# Side-chain swaps in a minibinder against dynein light chain

A histidine on a β-strand sits at the heart of this site on dynein light chain from Decapoda, between a lysine-rich helix and a patch of hydrophobic side chains. A 93-residue minibinder was modelled with its sheet laid across all three. All structures and outcomes described here were predicted by computation, and none was measured in the laboratory.

Target sequence: MSSDRKAVVKNADMSEEMQQDAVDCATQAIEKFNIEKDIAAYIKKEFDKKYNPTWHCIVGRNFGSYVTHETKHFIYFYLGQVAILLFKSG

Starting binder: GEKFILEIEVEGKKFKLDVDKDDNDIIMSYEDDEYFVQFSITEDKNGIITVVVAISKNGGPLFLKIVKVDKKDFTVETLRNALEYVFKKVEAQ

This is the structural model for those sequences.
Amino acid sequence: MSSDRKAVVKNADMSEEMQQDAVDCATQAIEKFNIEKDIAAYIKKEFDKKYNPTWHCIVGRNFGSYVTHETKHFIYFYLGQVAILLFKSG
Amino acid sequence: GEKFILEIEVEGKKFKLDVDKDDNDIIMSYEDDEYFVQFSITEDKNGIITVVVAISKNGGPLFLKIVKVDKKDFTVETLRNALEYVFKKVEAQ
């Protein structure tokens, strides 16, 4: 059970505090929702509130890597079997 | 929020996207045995629409495109063109 929610940060361009907030936020989202797009919506909205617009979040189980070239202030991480990319546009 | 299906065709492939629309945000998703596709679309306070589209094939690397347009120029074709761009990238790898 607990091993399904192991957080593994693969790459990030944000402060350690923001990275921890992203992981905590994703943990809360997965406790509330099972559908990837609902999880993504929750995380994006929470980050818009705390860190100002505009954030975007991609959540899925079917992507294995991400190479950044268009994103800034991003984190790419796994929480259990779920891959999460969170970034601010602009 | 509002939920519906939007179908976009790119190079002969039909993507039946599950759409969730809420206030200024739209999230759309599609998944089959071969592709994972997700859109994140939002309107900011200045009326600028940001479209993010991401695609992965067979669990491989995520290809992503960001498009910004004024609200008055935002159409379904904006979405199709963005999806076509990443679709061509994922097929060319």

Each variant was made from the parent sequence, meaning the best design so far, and compared with it. Target residues are labelled as such; all others belong to the binder.

Variant 1. S40T/K68W changed a serine hydrogen-bonded to target H56 and a lysine grazing target S89 and G90. It ranked worse. T40 kept the hydrogen bond, but neither it nor T42 packed against the histidine, suggesting that the added methyl disturbed a close fit.

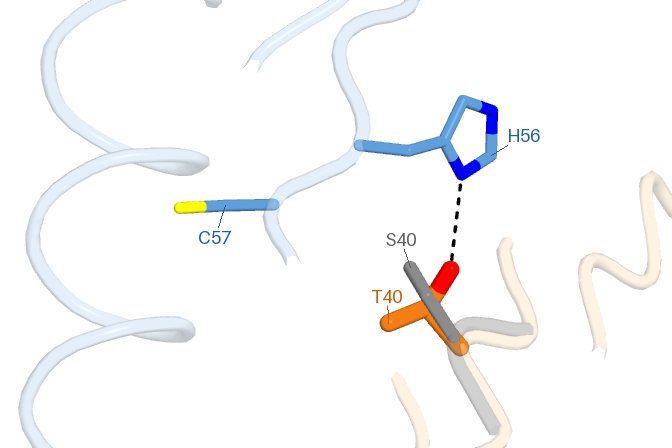
S40T beside target H56 and C57, with the old side chain gray, the new one orange and target residues blue. In every panel, a dashed line is a polar contact in that particular model; the text goes by what most predictions agree on, which may be fewer bonds.

Variant 2. I27M/A54K replaced an isoleucine lying against target K37, A40 and A41 and an alanine against target I58. The pair was predicted to impair binding severely. No reliable pose emerged; burying a long, charged lysine at position 54 was a plausible cause.

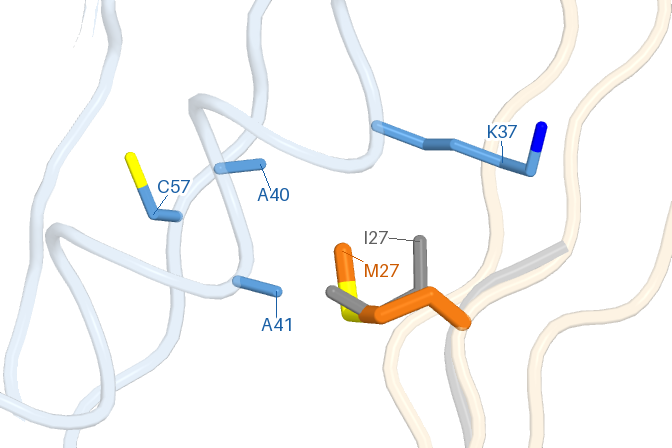
I27M laid onto the earlier design's pose, with target K37, A40, A41 and C57.

Variant 3. L64R/K68S altered a leucine touching target Y66 and F87, plus the peripheral lysine. It ranked far worse. R64 made only glancing contacts, S68 made no lasting ones, and I66 lost its backbone hydrogen bond to target E70. A charged group probably suited this aromatic patch poorly.

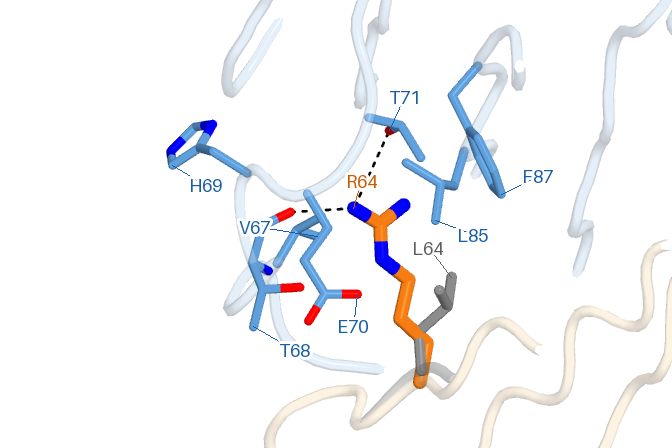
L64R among target T68, E70, L85 and F87.

Variant 4. D22T/L64I swapped the same leucine and an aspartate paired with target K45. This was expected to hurt binding. The salt bridge disappeared, and I64 merely brushed target V67, T68 and L85, so shape seemed to matter as well as hydrophobicity.

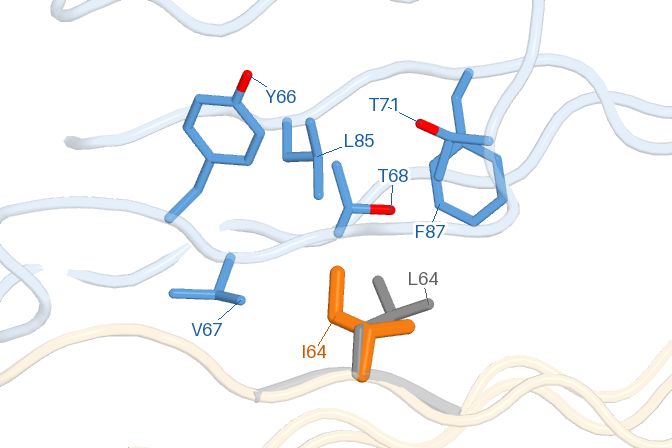
L64I near target Y66, V67, T68, L85 and F87.

Variant 5. I27T/K65R/K68R changed the helix-facing isoleucine and lysines lightly touching target E70, S89 and G90. The set was predicted to be deleterious. Both arginines stayed marginal, while T27 lost target A40 and A41, perhaps being too short and polar to cover them.

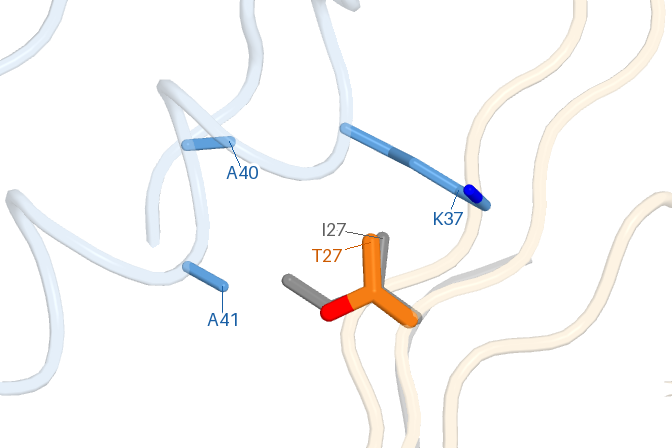
I27T facing target K37, A40 and A41.

Variant 6. Q38R/S56Q replaced residues that hydrogen-bonded to the target backbone at V59 and N62 and rested against target I58 and F63. The variant ranked far worse and could not be placed with confidence. Longer side chains may have lacked room so near the target's main chain.

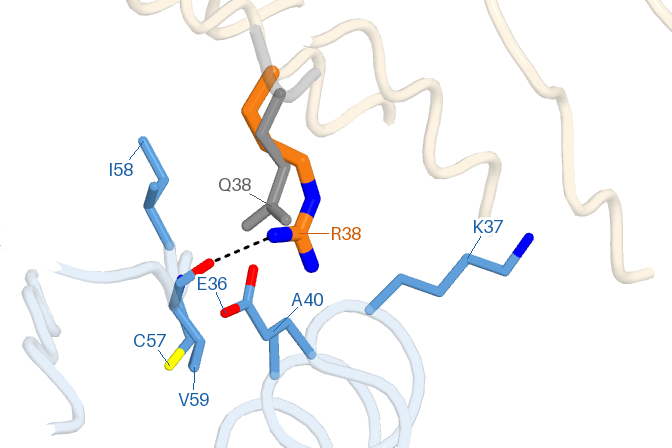
Q38R with target E36, I58 and V59.

Variant 7. S56Y/G60M/K65R changed that serine, a loop glycine sharing a backbone hydrogen bond with target G64, and the lysine near target E70. It was predicted to be strongly deleterious. The binding mode became uncertain, possibly because tyrosine and methionine crowded the target's loop.

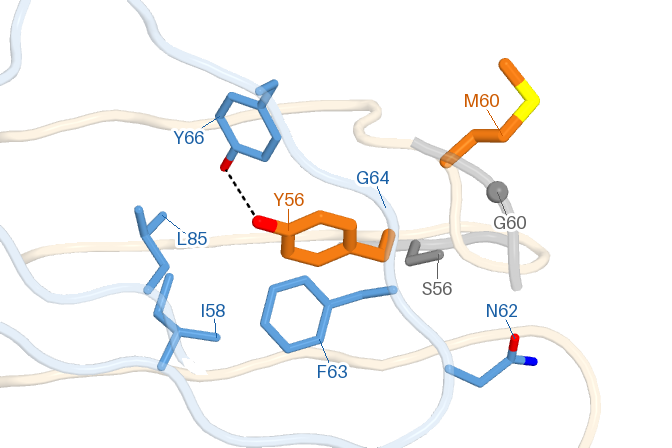
S56Y and G60M beside target N62, F63 and G64.

Variant 8. D18Q/S29Y altered an aspartate skimming target K37 and a serine resting against it. The swaps were predicted to impair binding. Q18 lost touch, Y29 found no additional partner, and I66 lost its hydrogen bond to target E70, though Q38 gained one to target C57. The ring apparently added bulk for little return.

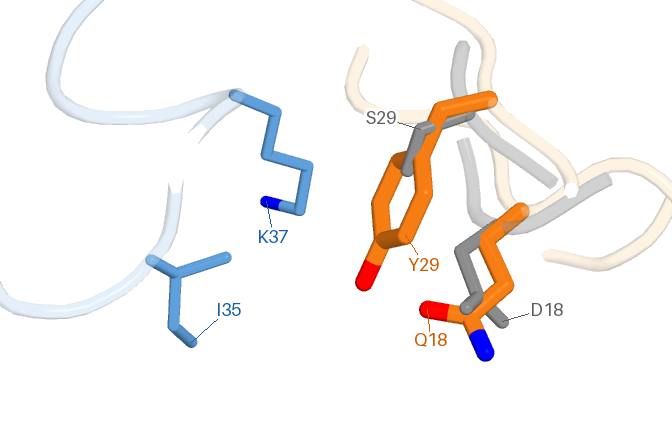
S29Y and D18Q near target I35 and K37.

Variant 9. F36L/S40R replaced a phenylalanine spanning target I58, V59, G60 and F63, and the serine at target H56. This was expected to hurt binding badly. No dependable complex was obtained; either reduced hydrophobic coverage or crowding of the histidine could have been responsible.

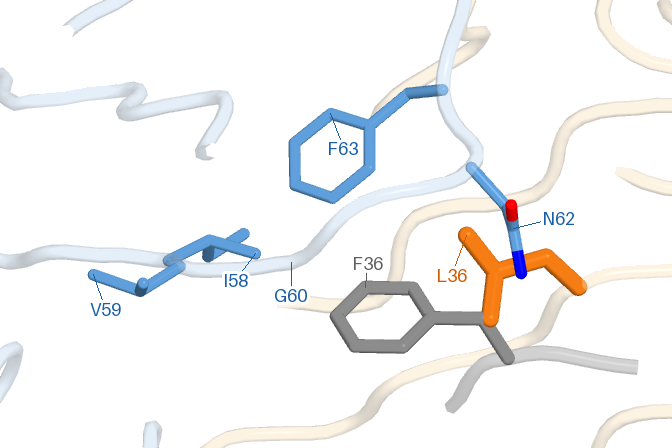
F36L against target I58, V59, G60 and F63.

Variant 10. D25E/Q38H changed an aspartate salt-bridged to target K44 and the glutamine bonded to target V59. It ranked worse. Both new residues kept their packing but lost those polar links, which probably required a particular reach and geometry.

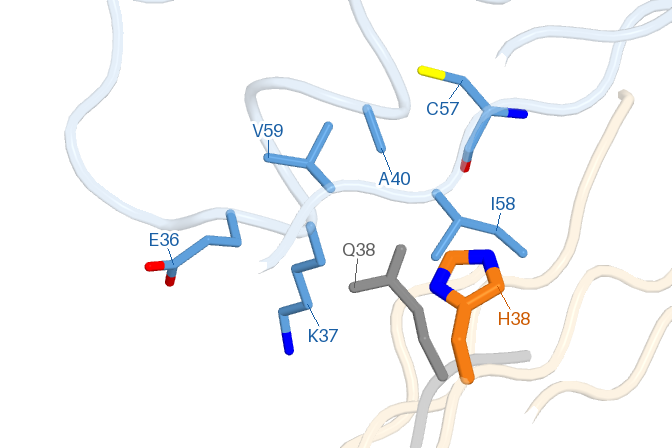
Q38H with target C57, I58 and V59.

Variant 11. D25E/I66F combined the same aspartate swap with one at an isoleucine touching target E70 and F87. The combination was predicted to impair binding greatly. F66 additionally reached target T71 and S89, but the salt bridges to target K37 and K44 vanished, as did the Q38 bond to target V59. The larger ring may have shifted the sheet.

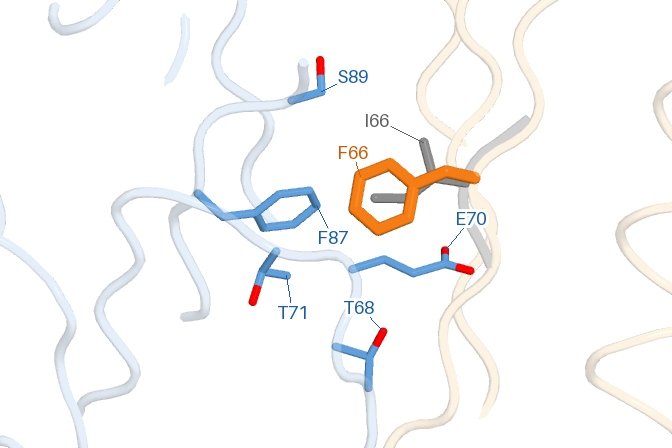
I66F among target E70, T71, F87 and S89.

Variant 12. I27M/K57R swapped the isoleucine over target K37, A40 and A41 and a lysine with no stable target contact. It ranked better and became the parent sequence. M27 kept the same partners and R57 gained none, so the contacts did not explain the improvement. Flexible methionine may have fitted the helix more comfortably, and the result cast further suspicion on A54K in variant 2.

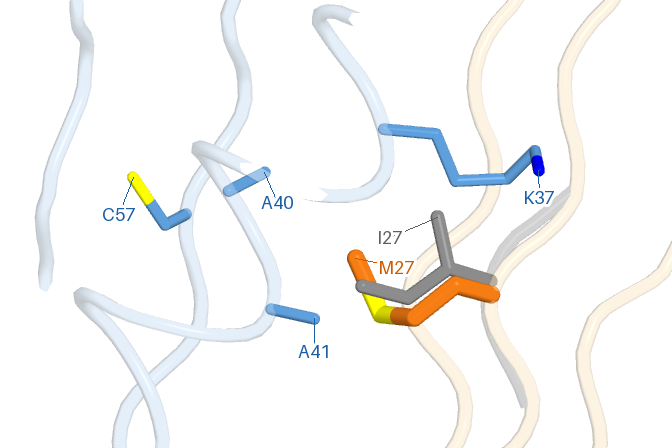
I27M facing target K37, A40 and A41.

Variant 13. M28K/Q38L/L62Q changed a methionine grazing target K37, the glutamine bonded to target V59, and a leucine against target F63 and Y66. It was predicted to be highly deleterious, and its pose was unresolved. Removing a hydrogen-bonding group while making an aromatic-facing position polar likely mismatched both surfaces.

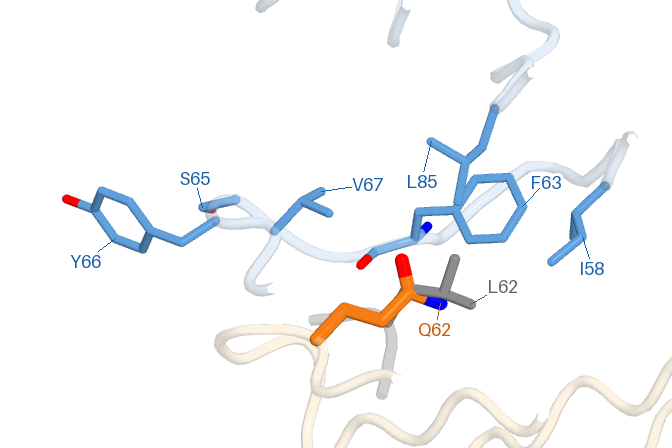
L62Q beside target F63, S65 and Y66.

Variant 14. D25R/S29E/P61K replaced the aspartate paired with target K44, the serine against target K37, and a proline brushing target S65. It ranked far worse, with no convincing placement. Repulsion between R25 and the target's lysines was one likely contributor.

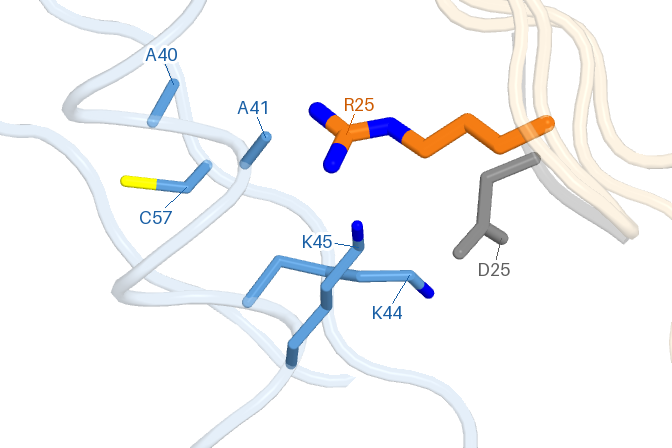
D25R near target K44 and K45.

Variant 15. D22E/L64Y altered the partner of target K45 and the leucine against target Y66 and F87. The pair was expected to hurt binding considerably. E22 kept its salt bridge. Y64 hydrogen-bonded to the backbone of target E70 but left target Y66, while I66 lost hold of target E70, suggesting that the new bond displaced existing ones.

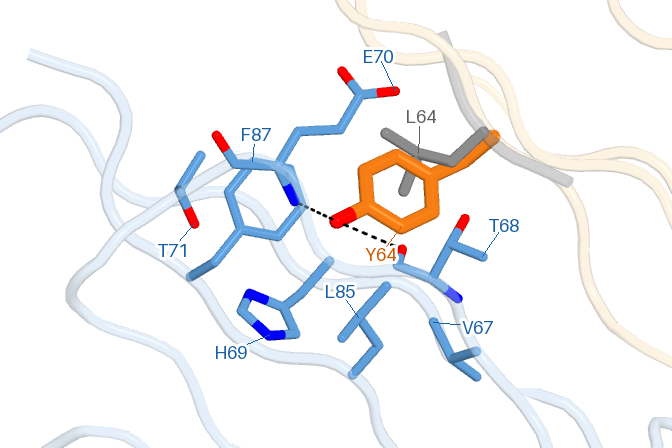
L64Y among target V67, E70, L85 and F87.

Variant 16. T42S/T50S/S56A changed threonines against target T54 and H56, and the serine bonded to target N62. The swaps were predicted to be beneficial, and all three joined the parent sequence. S42 hydrogen-bonded to target K44, D25 gained a salt bridge to target K45, and S50 only skimmed the histidine. A56 gave up its hydrogen bond but stayed against target F63. Smaller side chains may have let the sheet settle, though no single swap could be credited.

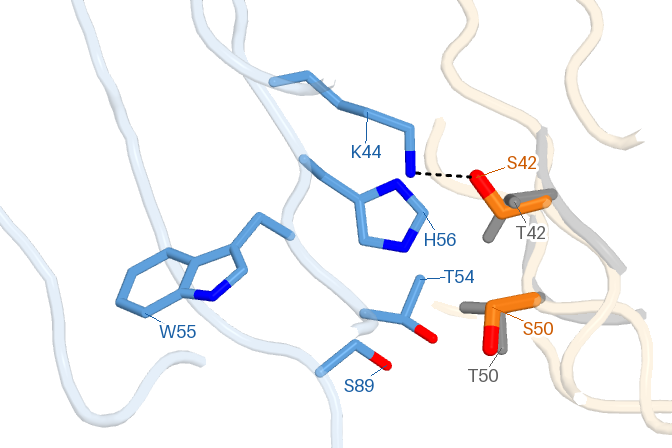
T42S and T50S with target K44, T54, H56 and S89.

Variant 17. E31S/V52L replaced a glutamate bonded to target N62, near the like-charged target E36, and a valine against target H56 and F87. It ranked worse. S31 made no lasting contact; L52 reached target I58, but L64 lost target F87. The losses seemingly outweighed any relief of charge repulsion.

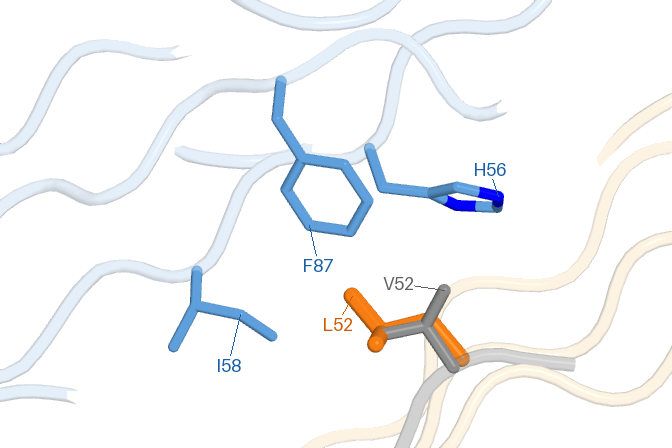
V52L among target H56, I58 and F87.

Variant 18. M27Y/D44V swapped the helix-facing methionine and an aspartate just reaching target T54. This was predicted to impair binding. V44 packed against that threonine and new hydrogen bonds formed to target H56 and S89, but Y27 lost target A40, while D20 and D25 lost salt bridges to target K37 and K45, respectively. A rigid ring perhaps sat awkwardly on the helix.

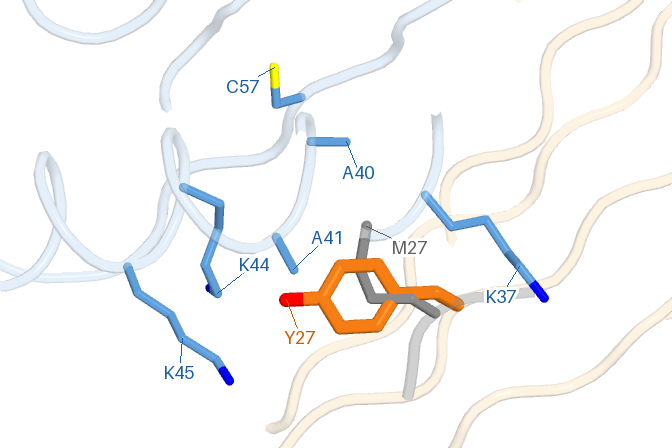
M27Y facing target K37, A40, A41 and K45.

Variant 19. D18Y/Q38R/G60M changed the aspartate near target K37, the glutamine bonded to target V59, and the glycine paired with target G64. It ranked far worse. R38 formed a salt bridge with target E36, but both of those bonds to the target backbone were gone and Y18 found no steady partner. The new charge pair apparently could not compensate.

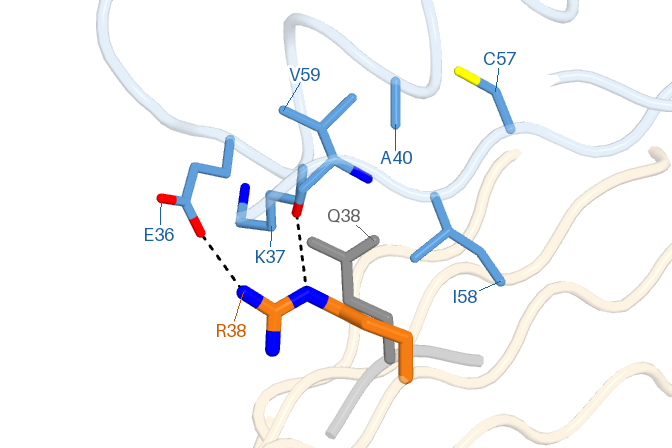
Q38R beside target E36, I58 and V59.

The best design was variant 16, which carried I27M/T42S/T50S/S56A/K57R. It ranked far better than the starting binder, and its interface was predicted with confidence.

Final binder: GEKFILEIEVEGKKFKLDVDKDDNDIMMSYEDDEYFVQFSISEDKNGIISVVVAIARNGGPLFLKIVKVDKKDFTVETLRNALEYVFKKVEAQ

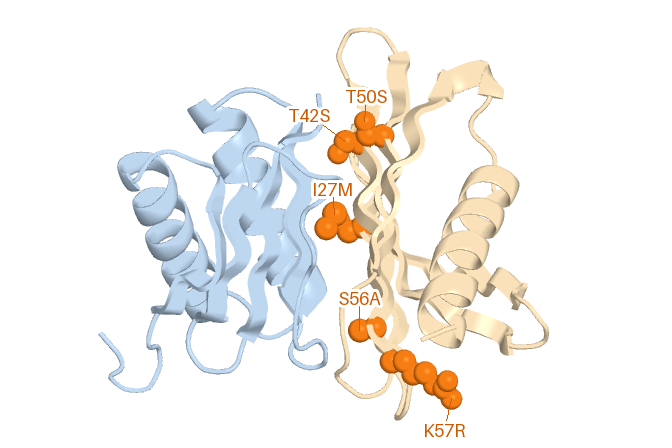
The final complex, with the target pale blue, the binder pale orange and side chains that differ from the start as orange spheres.

Because swaps always came in groups, the preferences at single positions remained inferences. Along the target's helix, the predictions favored aspartates at binder positions 20, 22 and 25 to meet target K37, K44 and K45, with methionine at 27 covering the neighbouring alanines. In the centre they favored glutamine at 38 for its bond to the target backbone, and compact residues around target H56, I58 and F63: S40, S42, S50, V52, A54 and A56.

Over the hydrophobic patch, the favored design kept aromatic F36 and aliphatic L62, L64 and I66, while glycines 59 and 60 paired with the backbone of target G64. The predictions argued against bulky or charged residues in the close-fitting centre, positive charge opposite the target's lysines, and new contacts gained at the expense of established salt bridges or the backbone bonds to target V59, G64 and E70.